Shaping a minibinder for an HxlR-type helix-turn-helix protein

A tryptophan near the target's C-terminus offers a broad indole ring to a binder, at one end of a largely helical site. The target is an HTH hxlR-type domain-containing protein from Pseudomonadota, and the starting design is a four-helix minibinder of 92 residues. All structures and binding outcomes here are computed predictions, not measurements.

Target sequence: MALFDLLGRHWAMGVLWTLNEIGPSTFRRLQDECETISPATLNKRLKELQVAGFVHRAEGGYATTELGRDLYERLRPLGEFSKDWARHLSNL

Starting binder: SNDEEELIAVEKLANVAYYFGLFFFRNAYGKEYSEEKIKKAEKRIEKRFKKLVKKLSPEQIEELKKAIRKHGKKGDIGVLIGKVFKLLMENE

Predicted starting complex, target first:
Amino acid sequence: MALFDLLGRHWAMGVLWTLNEIGPSTFRRLQDECETISPATLNKRLKELQVAGFVHRAEGGYATTELGRDLYERLRPLGEFSKDWARHLSNL
Amino acid sequence: SNDEEELIAVEKLANVAYYFGLFFFRNAYGKEYSEEKIKKAEKRIEKRFKKLVKKLSPEQIEELKKAIRKHGKKGDIGVLIGKVFKLLMENE
Repeated sequence: MALFDLLGRHWAMGVLWTLNEIGPSTFRRLQDECETISPATLNKRLKELQVAGFVHRAEGGYATTELGRDLYERLRPLGEFSKDWARHLSNL
Repeated sequence: SNDEEELIAVEKLANVAYYFGLFFFRNAYGKEYSEEKIKKAEKRIEKRFKKLVKKLSPEQIEELKKAIRKHGKKGDIGVLIGKVFKLLMENE
């Protein structure tokens, strides 16, 4: 239940995904990689992901924990399908 | 009640699947179109996704409740998101 609350927030999975893809990152680098996220949203998502145990502060900035990487690995197989179906719904 | 809690969990899971799809859509196509066009496409995704969720039958909702019971404690969120997409596609 608490996991669904967190992951259902805008950019929550996106921030986690980006950190797993590019590795440890500063706030500015994450903001650049997550092009449309506002700084306020990014800051809030990072705090929430830290509280949940998926992200921590490390050398080089924000990084995923072992738990955060495990969550990412469970999500990774759906990425390609999800984009194709979302494009279908978009009529682009 | 337990049924009410499970229905809330289904609703939250559907929202997780929605944001998962939205993230991957923007990640894949956000640079191929103007921001105005992408925002319009995202609104269409939102409208159509919500319609499909409302069309879930009592039997489909029960399938999601069962999936949450089976996979929720193991953290198999990818399986759960995939089940949402499968059931929503059946109603298209």

Each variant mutates the working design, the best binder so far, and is compared with it. Target residues are marked as such; all others are the binder's.

Is the L13->K, F24->K variant predicted to be a stronger or weaker binder than the start? Far weaker. In helix 1, L13 rests on target F4, and F24 on target W17, G79, S82 and K83. The variant cannot be placed reliably, perhaps because burying charge at either position is costly.

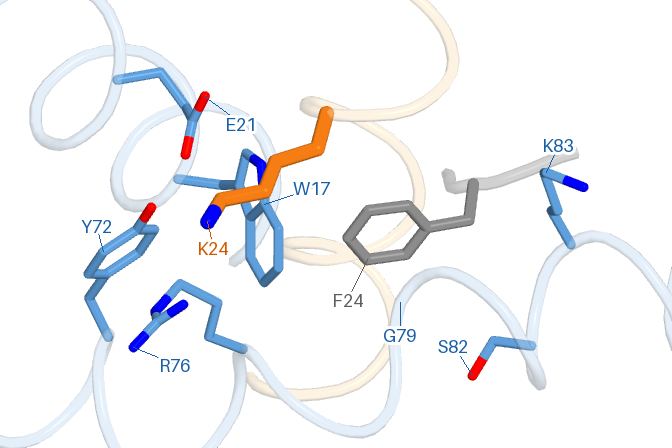
F24->K laid onto the earlier design's pose, with the old side chain gray, the new one orange, and target residues including W17, S82 and K83 blue. Throughout, dashed lines are the polar contacts of just the one model drawn; the text counts only contacts that most of the models share.

Is F25->Y with M89->E expected to keep, gain or lose binding? Likely to keep it. Tyrosine retains the ring's contacts with target A86, R87 and S90, though not target L92. M89 lies against target F81 and W85, whereas glutamate only grazes the former. These losses seem affordable, but neither mutation is adopted.

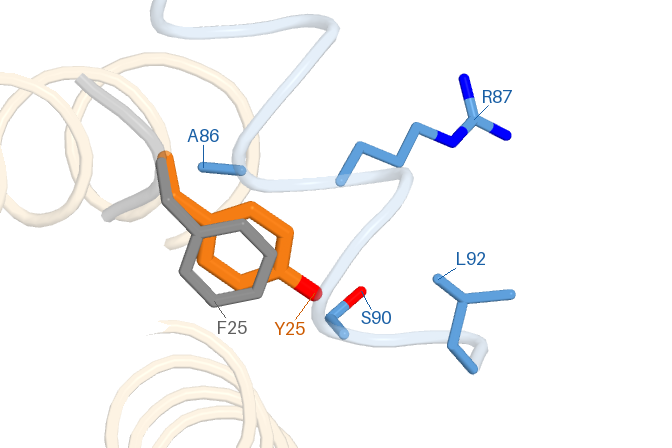
F25->Y beside target A86, R87, S90 and L92.

Are L13->M and F85->L tolerated without loss of affinity? No, predicted affinity falls. Methionine still meets target F4. In helix 4, leucine keeps target F81 and W85 but no longer reaches target S82, so it may fill this space less well than the ring.

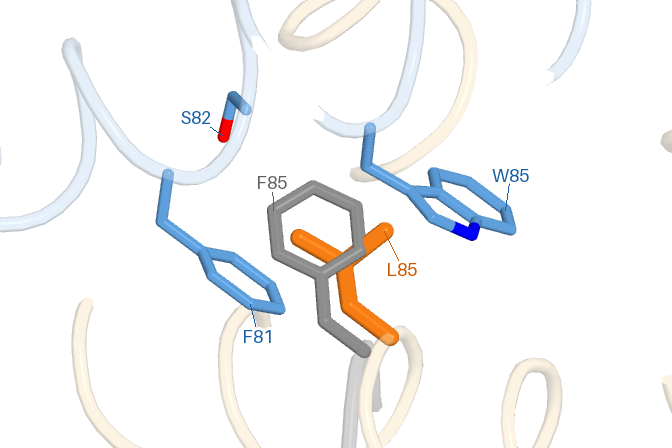
F85->L beside target F81, S82 and W85.

Does the V16->H, F20->L variant bind more tightly or more loosely? More loosely, by prediction. F20 nests among target M13, W17, L75, L78 and S82, a pocket that leucine only skims. Histidine trades valine's contacts with target L7 and M13 for target G8 and a hydrogen bond to target F4's backbone. Both changes plausibly thin the hydrophobic packing.

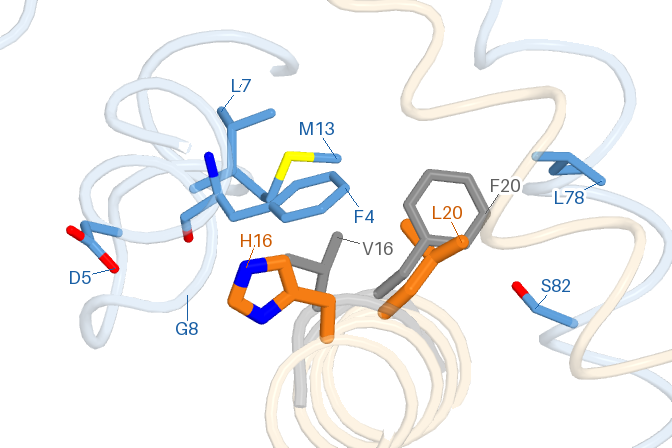
V16->H and F20->L near target F4, L7, G8, M13, L78 and S82.

Is N15->S with R48->S a help, a hindrance or neither? A predicted hindrance. N15 hydrogen-bonds to the backbone of target G8, and R48, in helix 2, to target N91 and the backbone of target L89. The serines appear too short to make these bonds, though S48 still touches target L89.

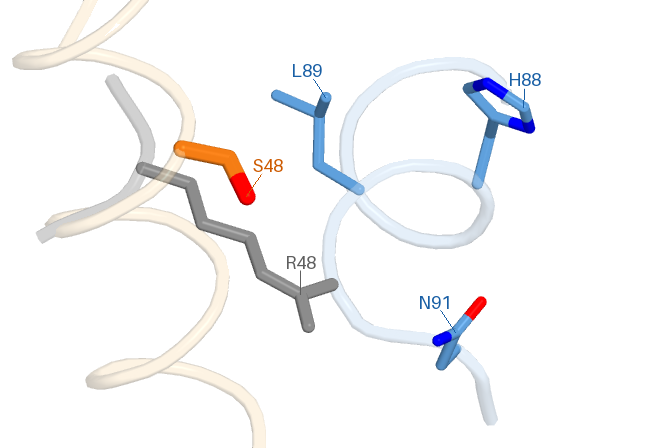
R48->S beside target H88, L89 and N91.

Do V16->A and F24->Q make a stronger or weaker binder? A far stronger one, as modelled, and this becomes the working design. Alanine keeps target L7 while giving up target F4 and M13, and A9 now reaches target F4. Glutamine meets the same target residues as the ring did: W17, G79, S82 and K83. Less bulk may let helix 1 settle better, but the contacts do not explain so large a gain or assign it to either mutation.

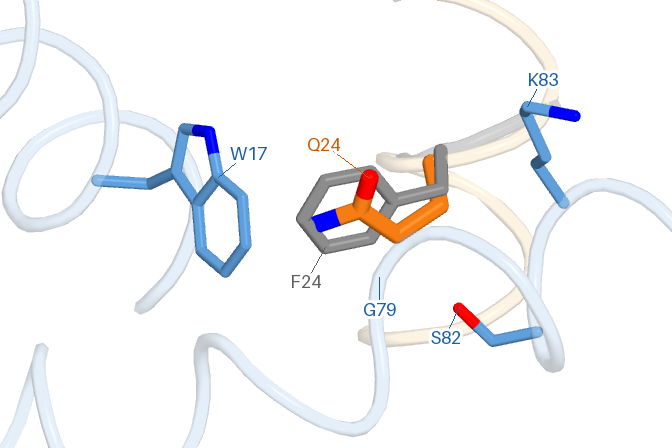
F24->Q beside target W17, G79, S82 and K83.

Should we expect F25->M with F85->N to keep, gain or lose binding? A large loss is expected. Methionine holds target A86 and L92 but lets go of target R87 and S90. Asparagine loses target S82 and sets a polar amide against target F81 and W85, probably a poor substitute for aromatic packing.

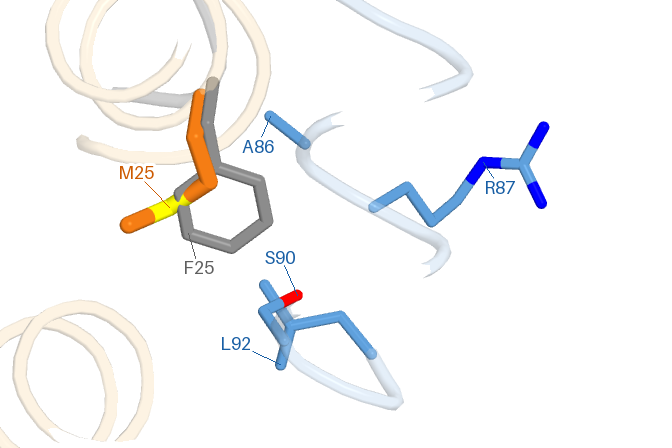
F25->M beside target A86, R87, S90 and L92.

Can the binder take K31->W and Y33->W without losing affinity? No, computed affinity drops. K31 forms a salt bridge with target E35, while tryptophan finds no lasting partner. In the following loop, W33 leans on target R87 but lacks tyrosine's hydrogen bond to it and contact with target L92. Bulk apparently cannot replace these pairings.

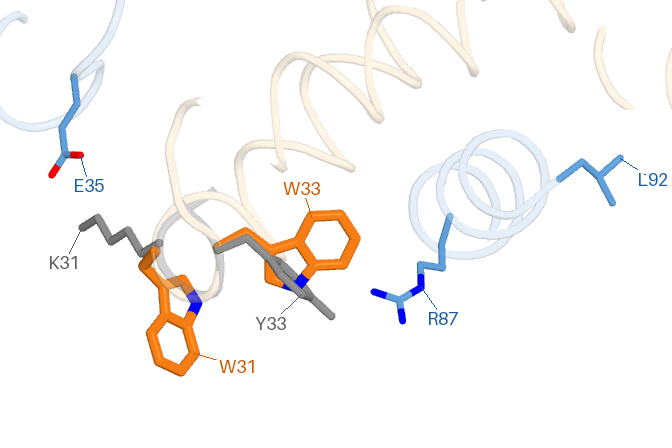
K31->W and Y33->W near target E35, R87 and L92.

Is binding tighter or looser with F25->Y and I68->P? Much looser, by prediction, and no dependable pose emerges. I68 ordinarily touches target F4 from helix 3. Since tyrosine at 25 is tolerated in an earlier variant, suspicion falls on proline, which interrupts a helix's backbone hydrogen bonds.

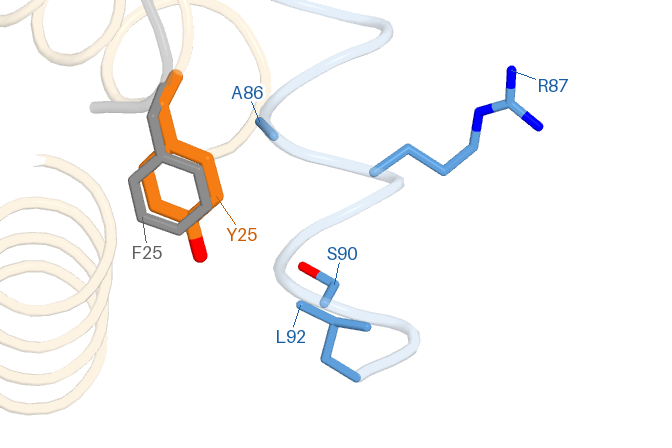
F25->Y with target A86, R87, S90 and L92.

What is the verdict on F20->V with L80->F: help, hindrance or neither? A severe hindrance to predicted binding. Valine may underfill the pocket between target M13, W17 and L78, while phenylalanine may crowd target F4, which L80 touches. The variant's placement is too uncertain to check either idea.

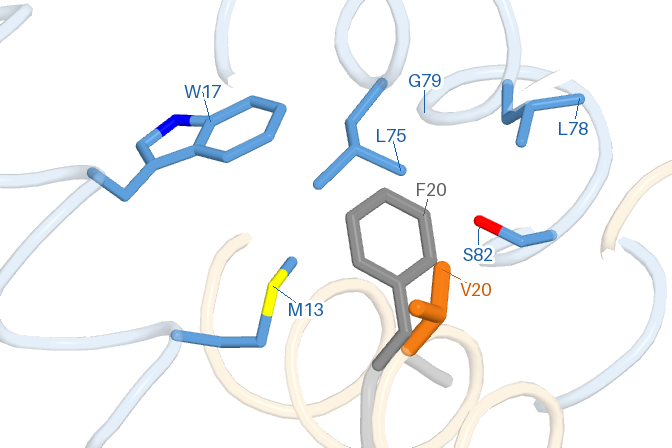
F20->V among target M13, W17, L75, L78 and S82.

Is the L13->Y, F25->L variant a stronger or weaker binder? It is modelled as far weaker. Leucine misses target R87 and S90, which the ring reaches. Y13 still contacts target F4, but I68 and L80 no longer do, suggesting that the larger side chain disturbs that cluster.

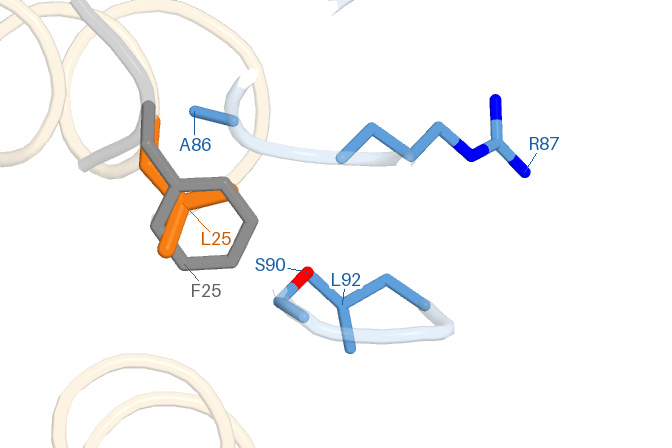
F25->L beside target A86, R87, S90 and L92.

Is E6->D with G21->L expected to keep, gain or lose binding? Likely to gain, and both mutations join the working design. Position 6 has no persistent target contact either way. G21 only brushes target S82 and A86, whereas leucine presses against both and against target W85. Filling that gap is the likelier cause, and leucine also favors a helix more than glycine does.

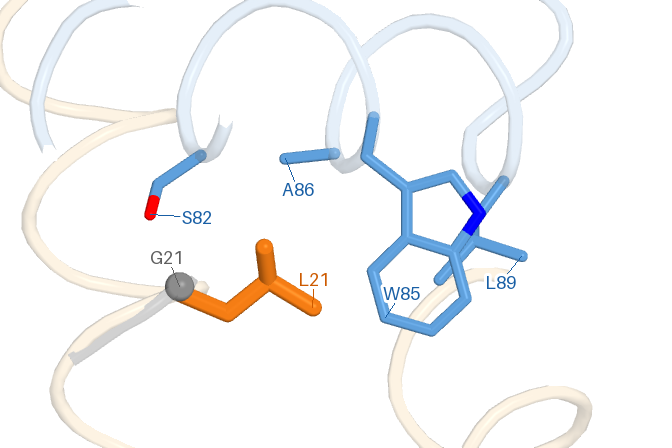
G21->L beside target S82, W85, A86 and L89.

Are F20->V and A28->Y tolerated with affinity intact? No, predicted affinity falls sharply. Of the pocket around F20, valine retains only target M13, and nearby F23 loses target W11. Tyrosine meets target K83 just as alanine does, so the vacated pocket seems the better explanation.

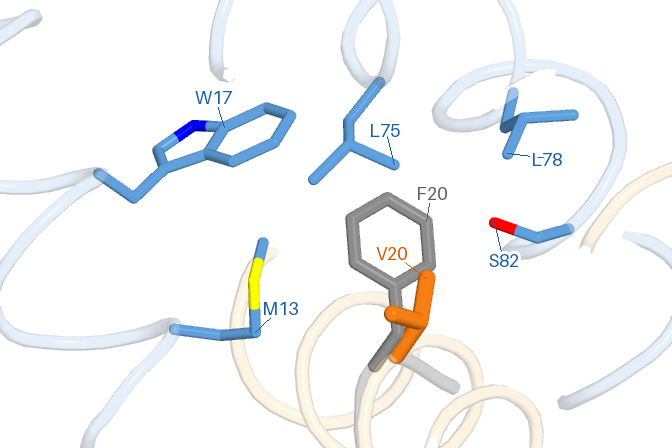
F20->V with target M13, W17, L75, L78 and S82.

Does the Y29->N, L88->K variant hold the target more tightly or more loosely? Far more loosely, as computed. Y29 lies along target K83 and R87; asparagine instead hydrogen-bonds to target R87 and touches target L92. Lysine keeps leucine's contact with target W85 but brings a charge. Poorer nonpolar packing may be responsible, though the contacts hardly explain the size of the loss.

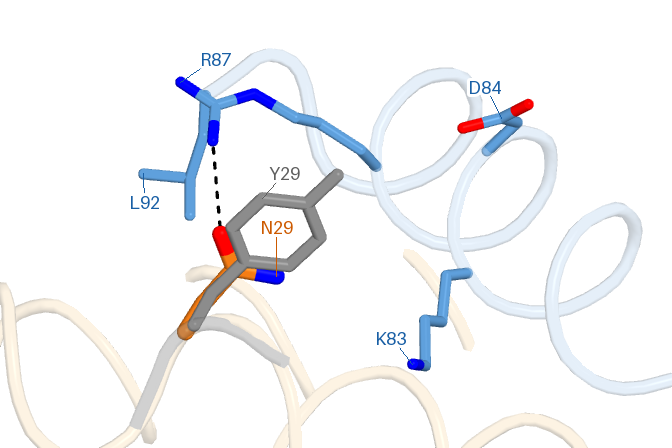
Y29->N beside target K83, D84, R87 and L92.

Do R44->Q and I81->W help, hinder or do neither? They greatly hinder predicted binding. Glutamine stays against target S90 but lacks arginine's hydrogen bond to its backbone. Tryptophan adds target L7 and L75 to isoleucine's partners, target M13 and L78, yet F20 loses target M13 and I77 loses target L7. The large ring may be displacing its neighbors.

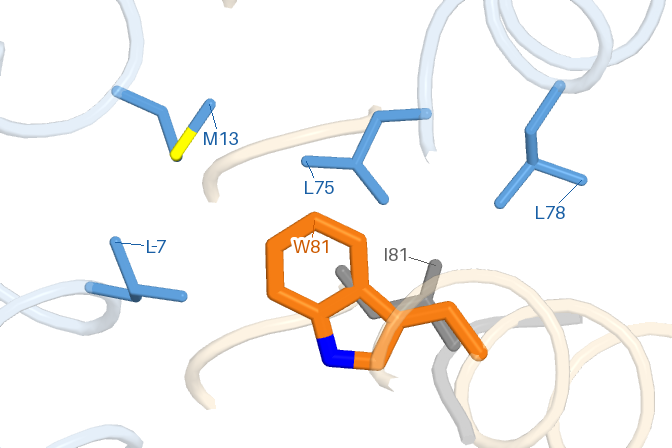
I81->W among target L7, M13, L75 and L78.

Is the binder stronger or weaker with Y33->F and A41->S? Neither; it is predicted to be about on par, and the working design stands. Phenylalanine keeps target L92 without the hydrogen bond to target R87, suggesting that bond is dispensable. Serine only skims target L92, which alanine touches fully and Y29 now reaches.

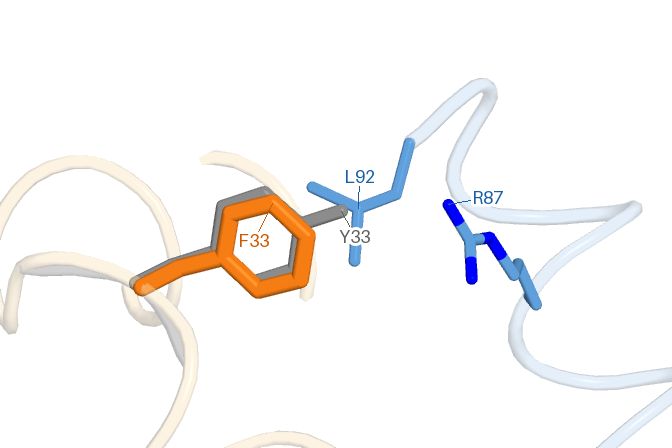
Y33->F beside target R87 and L92.

Would I45->R with D76->Y keep, gain or lose binding? A heavy loss is expected. I45 sits against target A86, L89 and S90; arginine loses the last and carries charge into a mostly nonpolar patch. Tyrosine replaces D76's salt bridge to target R74 with simple contact. Either change could be costly.

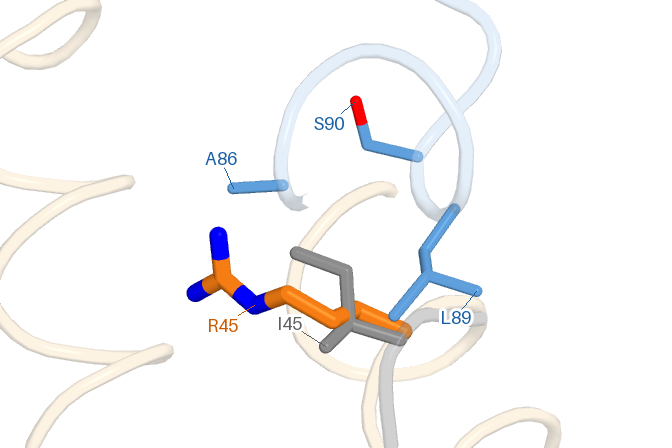
I45->R beside target A86, L89 and S90.

Is F25->D with G75->A tolerated without loss of affinity? No, modelled affinity drops steeply, with no trustworthy pose. Aspartate puts a small charged group where a ring covers target A86, R87, S90 and L92. G75 only grazes target L3, L71 and R74, but its loop may need glycine's flexibility, so both remain suspects.

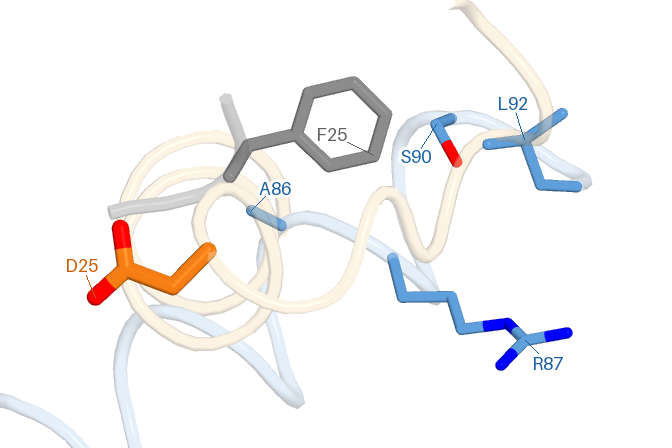
F25->D laid onto the earlier design's pose, near target A86, R87, S90 and L92.

Do L13->M and F23->S make binding tighter or looser? Looser, by prediction. F23 spreads over target W11, G14 and W17, while serine scarcely reaches even the glycine. Methionine contacts target F4 more fully than leucine now does, but apparently does not make up for the missing ring.

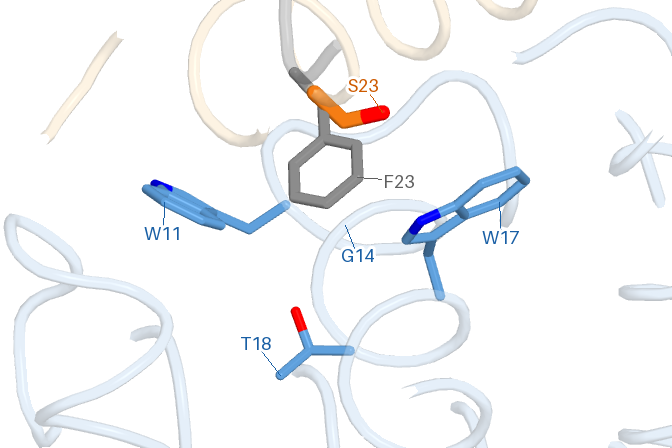
F23->S beside target W11, G14, W17 and T18.

The best design overall carries E6->D, V16->A, G21->L and F24->Q. It is predicted to bind far better than the start, with a confidently modelled interface.

Final binder: SNDEEDLIAVEKLANAAYYFLLFQFRNAYGKEYSEEKIKKAEKRIEKRFKKLVKKLSPEQIEELKKAIRKHGKKGDIGVLIGKVFKLLMENE

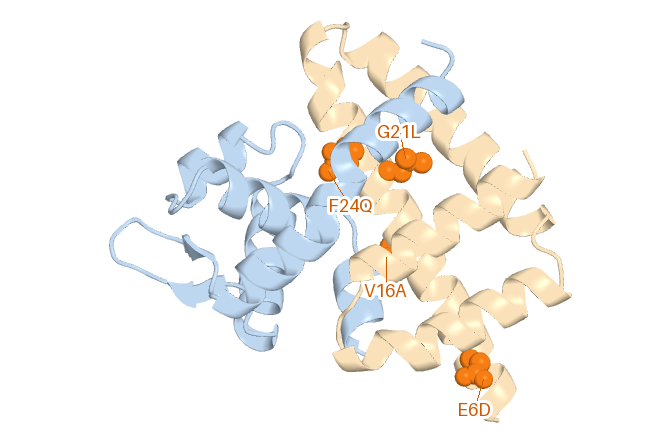
The final complex, with the target pale blue, the binder pale orange and side chains that differ from the start as orange spheres.

What does this target want from a binder? Because the mutations come in pairs, preferences at single positions are inferences. The predictions favor an aromatic face on helix 1: F20 in the pocket by target M13 and L78, F23 against target W11 and W17, phenylalanine or tyrosine at 25 over target A86 and S90, and Y29 along target K83 and R87. Between these they favor a small alanine at 16, a gap-filling leucine at 21 and a neutral glutamine at 24.

Around that face, they favor hydrophobic support from I45, I68, L80, I81, F85 and L88, hydrogen bonds to the target backbone from N15, R44 and R48, and salt bridges from K31 to target E35 and D76 to target R74. Positions 33, 41 and 89 allow some latitude. They disfavor shrinking the rings at 20, 23, 25 and 85, adding charge at central packed positions, crowding the interface at 13, 80 or 81, and putting proline in helix 3.